Designing a nanobody against Echinococcus elongation factor 1

How does a binder cover a patch of greasy side chains when charged groups lie right beside it? That is the problem at this mostly helical site on eukaryotic translation elongation factor 1 from Echinococcus. Its leucines, tyrosines and tryptophan offer surface to bury, while its acidic residues and an arginine need water or polar partners.

The target sequence is: MVSADLETLNILSLENPSLRATNDYEKALTYQYLEWKQKFVGFSGNKANQKSQLTALSEDLMSRVFLTGNSLKGIDIVIARCIEDHLFGMSFDEKEKLCGALRWYTLVQKLYPSLMFVPFQRTKIY

The starting nanobody is: QVQLQESGGGLVQAGGSLRLSCAASGSISGFLQAGWYRQAPGKQREFVAISRVIFSASAGSVKGRFTISRDNAKNTVYLQMNSLEPEDTAVYYCNVKTRTGSYWGQGTQVTVSA

Predicted complex (target, then binder):
């Protein structure tokens, strides 16, 4: 599970070296977000716990552009891929509670368009 | 407008323990991230440990020995340092990120003698 994600991160870094974690700080965060992912996936039968985890992730992202800082890294793509279906399936009210995560996801998706587009508009845009 | 004050540094023998504290004052809206960094003479400042909303993380060299924690009621961040080694000798700096910005303390000296 973690080893498959580590291989994905390596592949992403070979395709685009700017996505590679380059220092102890970025590597430590990358590992912790992979552990977060394992817990998130482990609750697949428990939507309340997964919503709570997404809420915490959204709060975590309020102070930063990307997961490790100001630069897009492979871990942003791995986490975005992990949650894209959950975000797509959310109601407008649910999405409003996740503004940090949705702002982050939208930016990651714009920079890595193979990710699913997740609409989030207050129905006021025509 | 956030001031940070570190304390708890000092001289300790190898194998010993210290607990660093970082108390925040001023216009505090809560910690989105708190962290400890260190700088030894002639070296660059390096990451030691951080606490984020959803987890904590630490540098490989201190993993298992150092533990970051916080007391949100006191706006204080701690670093528990166990099994100290001479290589841990450095000035330790607290960093806190809030909704209003990123703030650094002045540092506290930790010296580990053989």
């Amino acid at each position: 599970m973690v080893s498959a994600d580590l291989e994905t991160l390596n592949i992403l870094s070979l395709e685009n070296p700017s996505l590679r974690a380059t220092n102890d700080y970025e590597k430590a965060l990358t590992y912790q977000y992979l552990e977060w992912k394992q817990k998130f996936v482990g609750f697949s039968g428990n939507k309340a716990n997964q919503k709570s985890q997404l809420t915490a992730l959204s709060e975590d992202l309020m102070s930063r552009v990307f997961l490790t800082g100001n630069s897009l890294k492979g871990i942003d793509i791995v986490i975005a891929r992990c949650i894209e279906d959950h975000l797509f399936g959310m109601s407008f009210d649910e999405k409003e509670k996740l503004c940090g995560a949705l702002r982050w996801y939208t930016l990651v998706q714009k920079l890595y368009p193979s990710l699913m587009f997740v609409p989030f508009q207050r129905t006021k845009i025509y | 407008q956030v001031q940070l004050q570190e304390s708890g540094g000092g001289l300790v023998q190898a194998g010993g323990s210290l607990r660093l504290s970082c108390a925040a004052s001023g216009s505090i809206s809560g910690f989105l991230q708190a962290g400890w960094y260190r700088q030894a003479p002639g070296k660059q400042r390096e990451f030691v440990a951080i606490s984020r909303v959803i987890f904590s993380a630490s540098a490989g060299s201190v993993k298992g020995r150092f533990t970051i924690s916080r007391d949100n009621a006191k706006n204080t961040v701690y670093l528990q340092m166990n099994s100290l080694e001479p290589e841990d000798t450095a000035v330790y700096y607290c960093n806190v990120k809030t909704r209003t910005g990123s703030y650094w303390g002045q540092g506290t000296q930790v010296t580990v003698s053989a």

Every structure and outcome here comes from computation, with nothing measured at the bench. Residues are numbered sequentially along each chain, not by an antibody scheme. All substitutions are in the binder, and each design is built from and compared with the current lead, initially the starting nanobody.

What happens when R52D and S58F enter the binder's CDR2 loop? Binder R52 hydrogen bonds to target Y25, Y33 and the L67 backbone, and lies against target L29 and R64. Binder S58 only grazes target A28. The predicted effect is strongly negative, and no reliable bound arrangement emerges. Aspartate might seem a good partner for target R64, but it is probably too short to replace arginine's bonds. The added phenylalanine may also contribute.

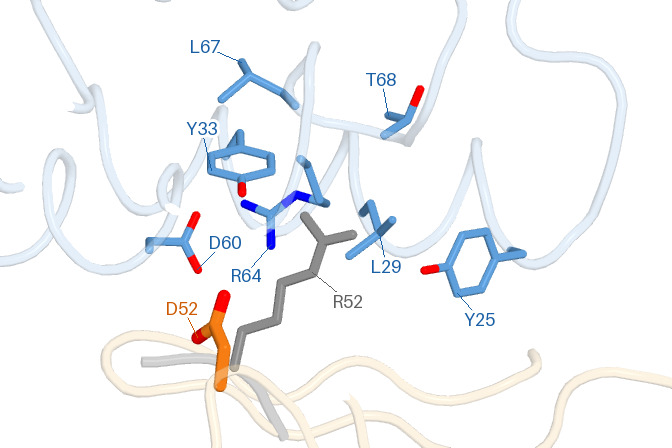
R52D laid onto the earlier pose, with the old side chain gray, the new one orange, and target residues including Y25, Y33, R64 and L67 blue. In every panel, a dashed line is a polar contact in that particular model; the discussion ignores those that don't recur across predictions.

How does the combination of R52T, I54N and A57S fare? Beside the hydrogen-bonding R52, binder I54 nestles among target Y33, W36, A56, L57 and D60, while binder A57 rests on target A28. This design is expected to be a much weaker binder. Its placement is uncertain, but threonine lacks arginine's reach, and asparagine plausibly suits a largely hydrophobic pocket poorly.

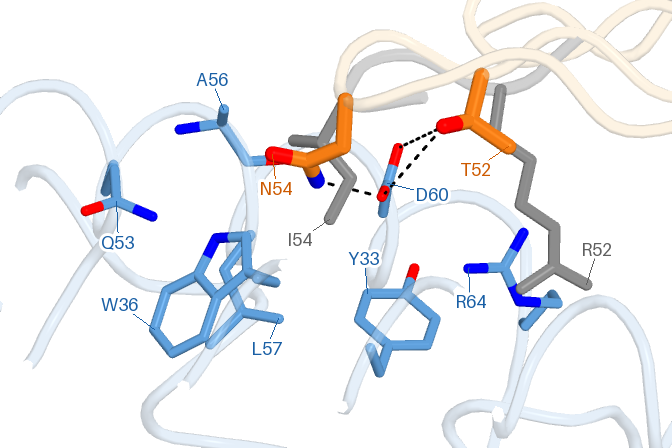
I54N and R52T with target Y33, W36, L57, D60 and R64.

What about V53I with S56T, each adding one carbon? Binder V53 lies against target E59 and D60, and binder S56 brushes target Q32. The pair is predicted to be advantageous and becomes the current lead. Both new residues keep the same neighbors, while binder framework residue F47 loses contact with target D24 and A28. Isoleucine may cover the carbon portions of the acidic side chains better, but the contacts do not explain the gain.

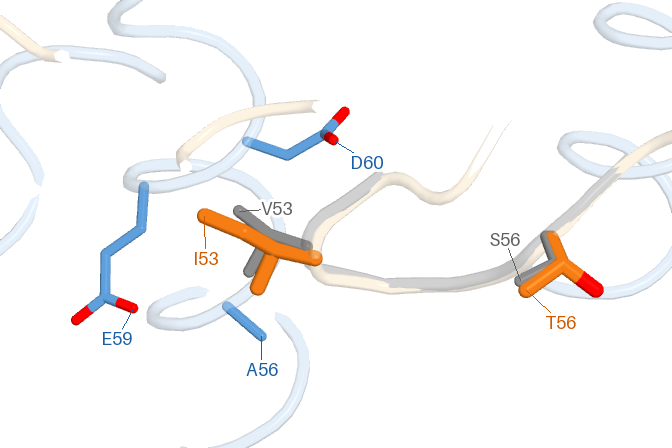
V53I and S56T, shown with target A56, E59 and D60.

Where do I53N, F55L and S58Y take this lead? Binder I53 touches target E59 and D60, binder F55 sits against target L29, Q32 and Y33, and binder S58 skims target A28. Together they are predicted to be very damaging, leaving no dependable model of the complex. Giving up an aromatic ring and a hydrophobic neighbor may remove too much buried surface, though the blame cannot be divided.

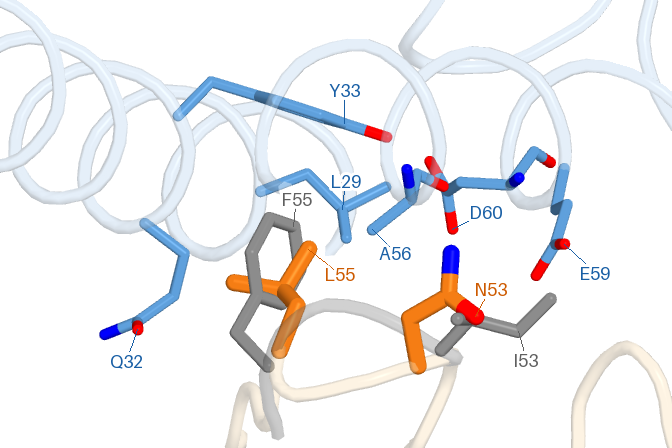
F55L and I53N overlaid on the earlier pose, with target L29, Q32, Y33, E59 and D60.

What follows from I50W, I53E and A57S? The binder's I50 contacts target Y25, its I53 meets target E59 and D60, and its A57 meets target A28. Much weaker binding is expected, and the nanobody cannot be placed with confidence. Glutamate would bring negative charge up to acidic neighbors, and tryptophan may crowd target Y25. Either could account for the loss.

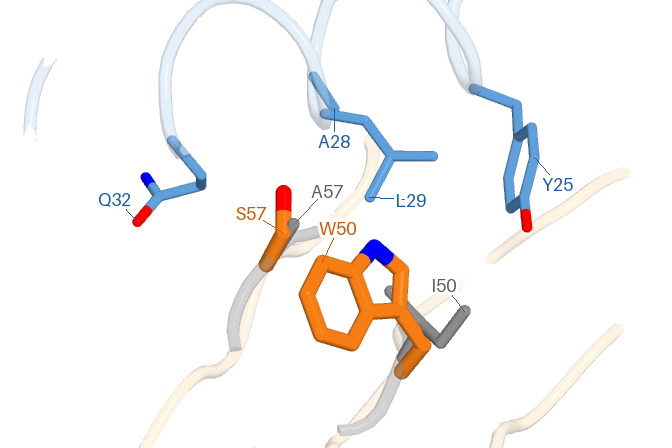
I50W and A57S laid onto the earlier pose beside target Y25, A28, L29 and Q32.

How does the site respond to I54V and S58D? Binder I54 occupies the pocket lined by target Y33 and W36, whereas binder S58 hardly reaches target A28. The predicted effect is negative. Valine keeps the other pocket contacts but loses target Y33, and aspartate stays peripheral. Binder F47 regains its lost contacts and binder I53 reaches target A56, without making up the difference. An underfilled pocket is a reasonable explanation, although the new charge could matter too.

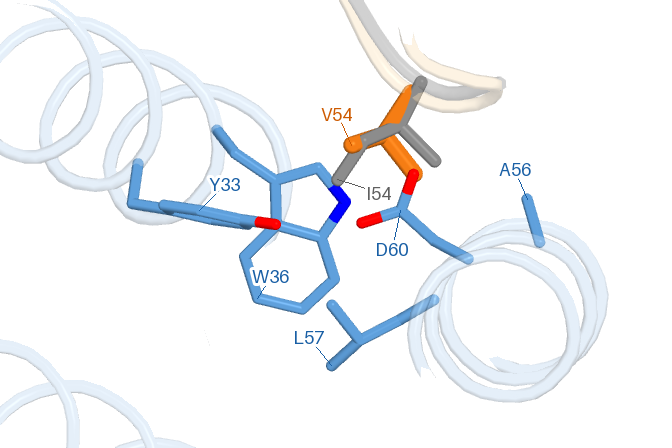
I54V among target Y33, W36, A56, L57 and D60.

What does the charge reversal K97E do in CDR3? Binder K97 has no consistent partner on the target. This design is expected to be a stronger binder and takes over as the current lead. The glutamate forms a salt bridge with target R64, binder F47 returns to target D24 and A28, and binder Q33 hydrogen bonds to target Y25, as it does in the starting design. Exchanging positive for negative charge near the target's arginine probably improves the local electrostatics.

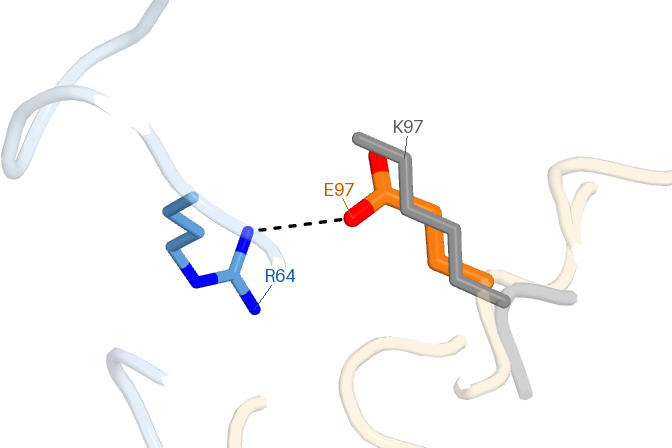
K97E with target R64.

What comes of I53V, F55G and R99Y? Binder I53 lies on target E59 and D60, binder F55 covers target L29, Q32 and Y33, and binder R99 touches target M62. The predicted effect is large and negative. Valine keeps its neighbors, but glycine only grazes target Q32 and tyrosine finds no lasting contact. Binder R52 leaves target Y25, L29 and Y33 and pairs with target D60. Since valine is accommodated in the starting design, the missing phenyl ring is a likelier cause, perhaps because it also helps position R52.

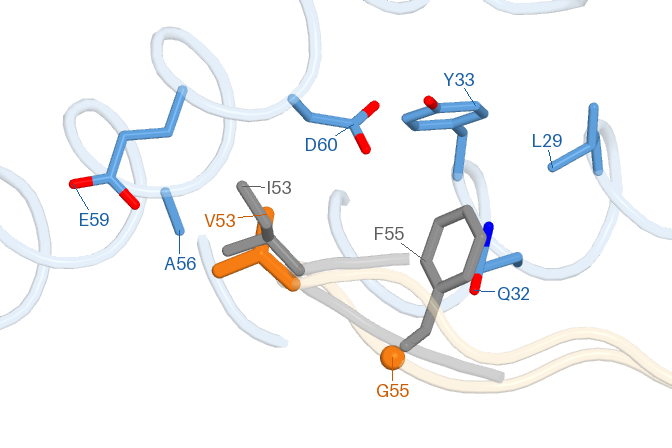
I53V and F55G with target L29, Q32, Y33, E59 and D60.

What if R52Y is the only substitution? Binder R52 bonds to target Y25, Y33 and the L67 backbone, close to the like charge of target R64. Tyrosine is predicted to be tolerated, with about the same result, so the current lead keeps arginine. The new residue retains the bonds to target Y25 and L67 and trades the one to target Y33 for one to R64. Binder Q33 switches to target D60, and binder F47 loses some contact. A long side chain with a hydrogen-bonding tip can apparently serve here without a positive charge.

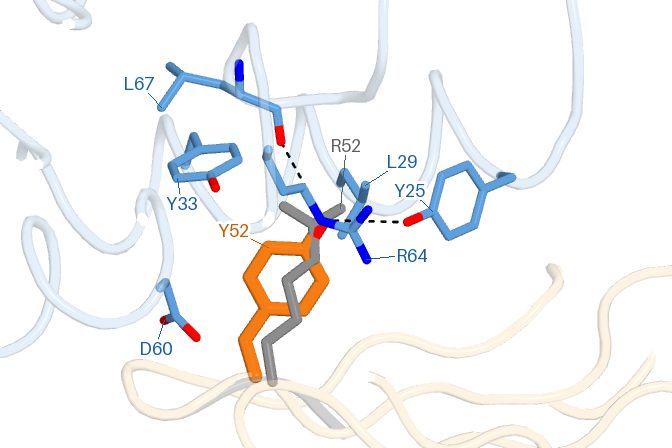
R52Y amid target Y25, L29, Y33, D60, R64 and L67.

And how does tyrosine fare as A57Y? The methyl group of binder A57 sits against target A28. This single substitution is predicted to be highly damaging. No trustworthy complex is available to inspect, but an alanine facing an alanine suggests a close approach to the helix, with little room for a ring.

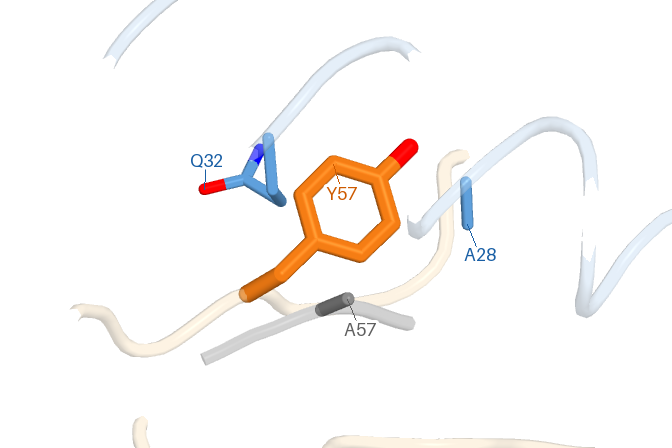
A57Y with target A28 and Q32.

What is the combined effect of L32A, I54L and S58R? Binder L32, in CDR1, touches target S63 and bonds through its backbone to target R64. Binder I54 sits in the hydrophobic pocket, and binder S58 brushes target A28. The predicted effect is positive, and all three pass into the current lead. Leucine keeps the same pocket partners, while alanine and arginine make only glancing contacts. Binder I50 loses target L29, and the salt bridge from binder E97 disappears. Leucine's different branching may fit better, but the contacts leave the improvement unexplained.

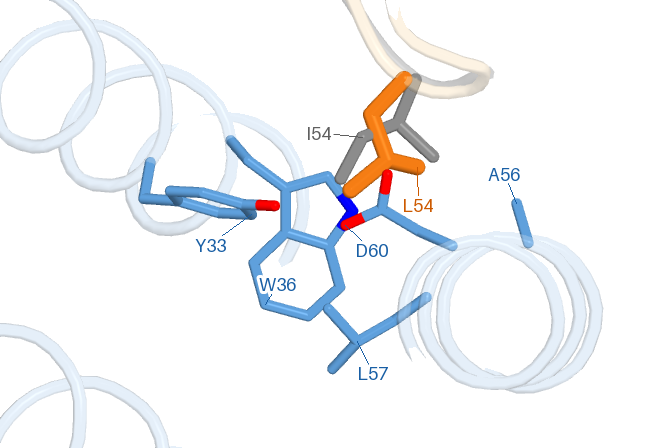
I54L among target Y33, W36, A56, L57 and D60.

How do R52K and R99A compare with this lead? Binder R52 holds its bonds to target Y25, Y33 and L67, while binder R99 now only skims target M62 and S63. A far weaker binder is expected. Lysine loses those bonds and forms a salt bridge with target D60, still near the positive target R64, and alanine makes no regular contact. Keeping the charge seems insufficient, probably because lysine's amine cannot span the partners of arginine's broad, flat tip.

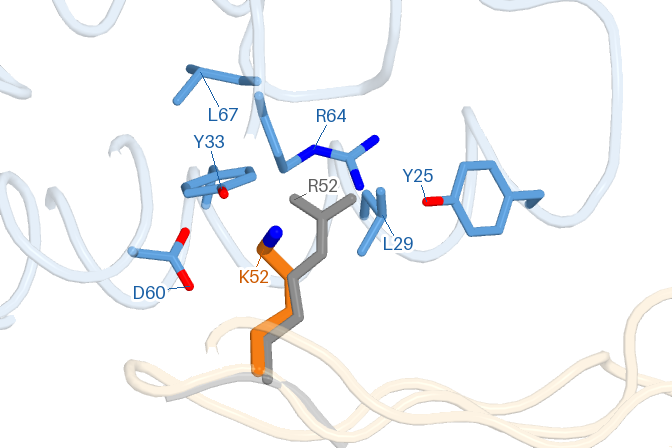
R52K with target Y25, Y33, D60, R64 and L67.

What happens with Q33R in CDR1? Binder Q33 hydrogen bonds to target Y25. The substitution is predicted to be severely damaging, and the binding geometry becomes uncertain. A longer, positive side chain may crowd this region and add repulsion near binder R52 and target R64.

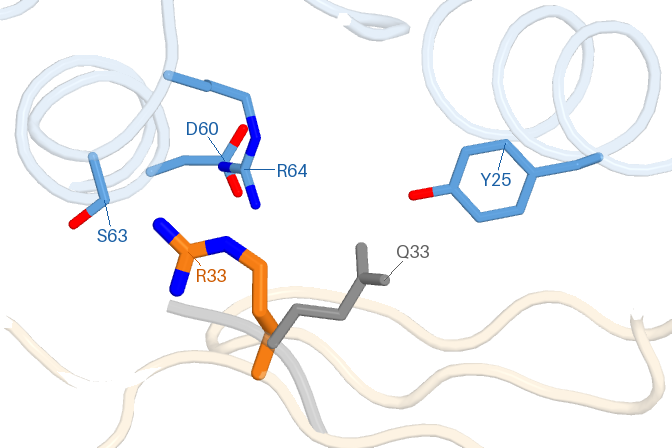
Q33R overlaid on the earlier pose, with target Y25, D60, S63 and R64.

What if R52K is paired with A57T? Binder R52 links target Y25, Y33 and L67, and binder A57 faces target A28. The predicted effect is sharply negative. Lysine again lies against target D60 without arginine's hydrogen bonds, threonine contacts target Q32 in place of A28, and binder L54 loses target D60. The repeated loss of those bonds casts suspicion on lysine, though the branched threonine may also displace the loop.

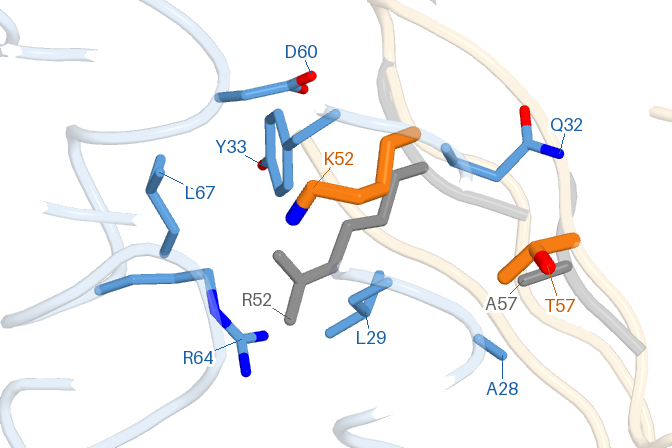
R52K and A57T with target A28, Q32, Y33, D60 and R64.

Where do F55S, R58I and T98N leave the design? Binder F55 lies across target L29, Q32 and Y33, while binder R58 and T98 lightly touch target A28 and S63, respectively. Binding is expected to be much weaker, with no convincing docked structure. Loss of the phenylalanine is the most plausible cause, since serine cannot cover the same surface, but the other substitutions are not ruled out.

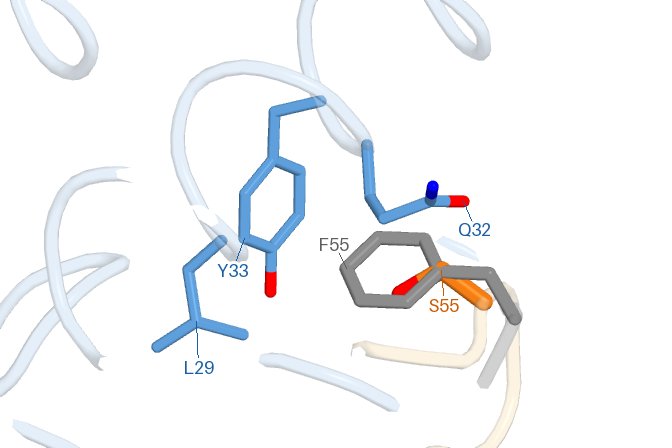
F55S laid onto the earlier pose beside target L29, Q32 and Y33.

What results from R52N, L54Y and R99S? Binder R52 bonds to the target's tyrosines and L67 backbone, binder L54 fills the pocket by target W36, and binder R99 grazes target M62 and S63. The set is predicted to be very damaging, and its contacts cannot be read reliably. Asparagine is probably too short for arginine's partners, while tyrosine may be too large for the pocket.

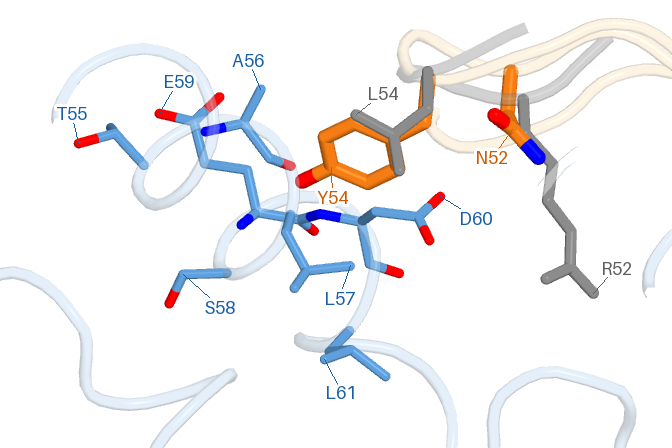
L54Y and R52N overlaid on the earlier pose, with target A56, L57, E59 and D60.

How does A57P fare alone? Binder A57 still rests against target A28. The predicted effect is strongly negative. Proline keeps that contact and adds target Q32, so lost contacts are not the explanation. Its ring restricts the backbone and removes an amide hydrogen, which may strain CDR2.

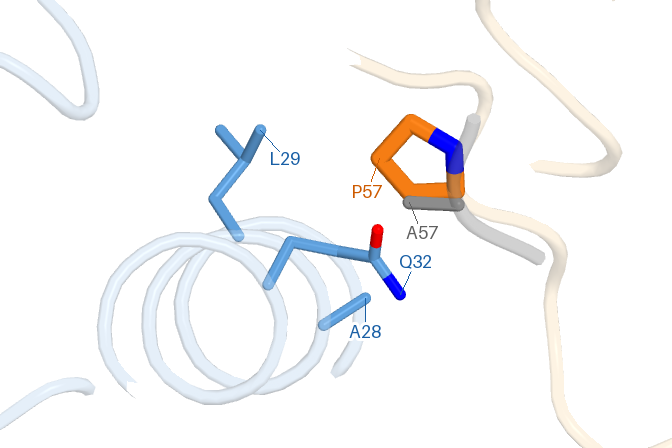
A57P beside target A28, L29 and Q32.

What about two tryptophans, L54W and A57W? Binder L54 contacts target Y33, W36, A56, L57 and D60, and binder A57 meets target A28. This design is expected to bind far more weakly and has no well-defined position on the target. Crowding is a likely reason, in line with tyrosine at binder position 57, though the effect at position 54 is not isolated.

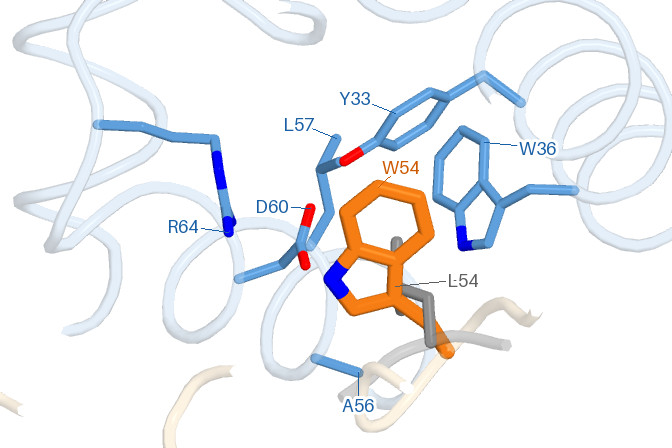
L54W laid onto the earlier pose among target Y33, W36, A56, L57 and D60.

What happens when A57P comes with E97H? Binder A57 sits on target A28, and binder E97 only brushes target Y25 and R64. The pair is predicted to be highly damaging, with no credible bound arrangement. Proline alone already carries a large predicted cost, so little can be inferred about histidine.

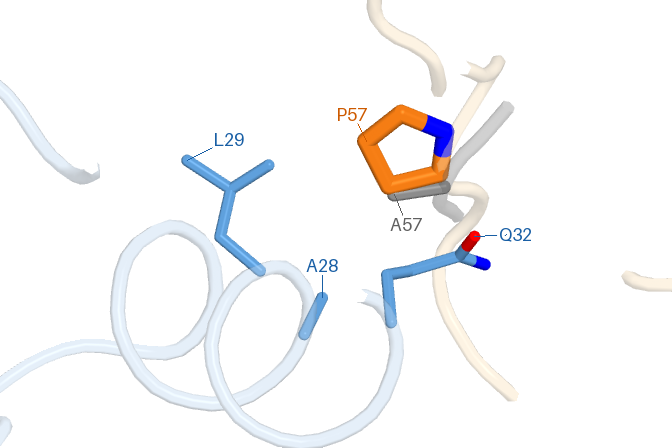
A57P shown with target A28, L29 and Q32.

The best design overall carries L32A, V53I, I54L, S56T, S58R and K97E. Its interface is modelled with confidence, and it is expected to be a much stronger binder than the starting nanobody.

Its sequence is: QVQLQESGGGLVQAGGSLRLSCAASGSISGFAQAGWYRQAPGKQREFVAISRILFTARAGSVKGRFTISRDNAKNTVYLQMNSLEPEDTAVYYCNVETRTGSYWGQGTQVTVSA

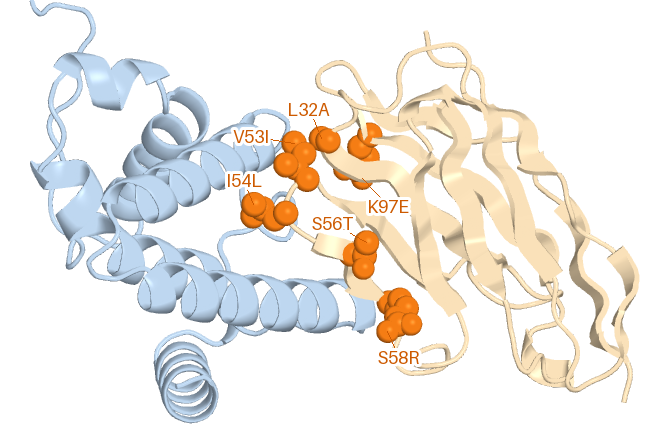
The whole final complex, with the target pale blue, the binder pale orange and the side chains that differ from the start as orange spheres.

What, then, does this target want? The predictions favor an interface carried by the binder's CDR2. Position 52 suits a long side chain that can hydrogen bond to target Y25 and the L67 backbone, either arginine or tyrosine. Position 53 suits an aliphatic residue such as isoleucine against target E59, and position 54 suits leucine or isoleucine in the pocket by target Y33 and W36. Phenylalanine at 55 covers target L29, Q32 and Y33, and alanine at 57 fits against target A28. Binder Q33, F47 and I50 support this core around target Y25. Glutamate is favored over lysine at binder position 97, although its salt bridge does not persist.

The clearest things to avoid in the binder, each predicted to be damaging alone, are tyrosine or proline at 57 and arginine at 33. Combined substitutions argue, less directly, against lysine or short side chains at 52, polar or acidic ones at 53, smaller, polar or aromatic ones at 54, and removal of the ring at 55.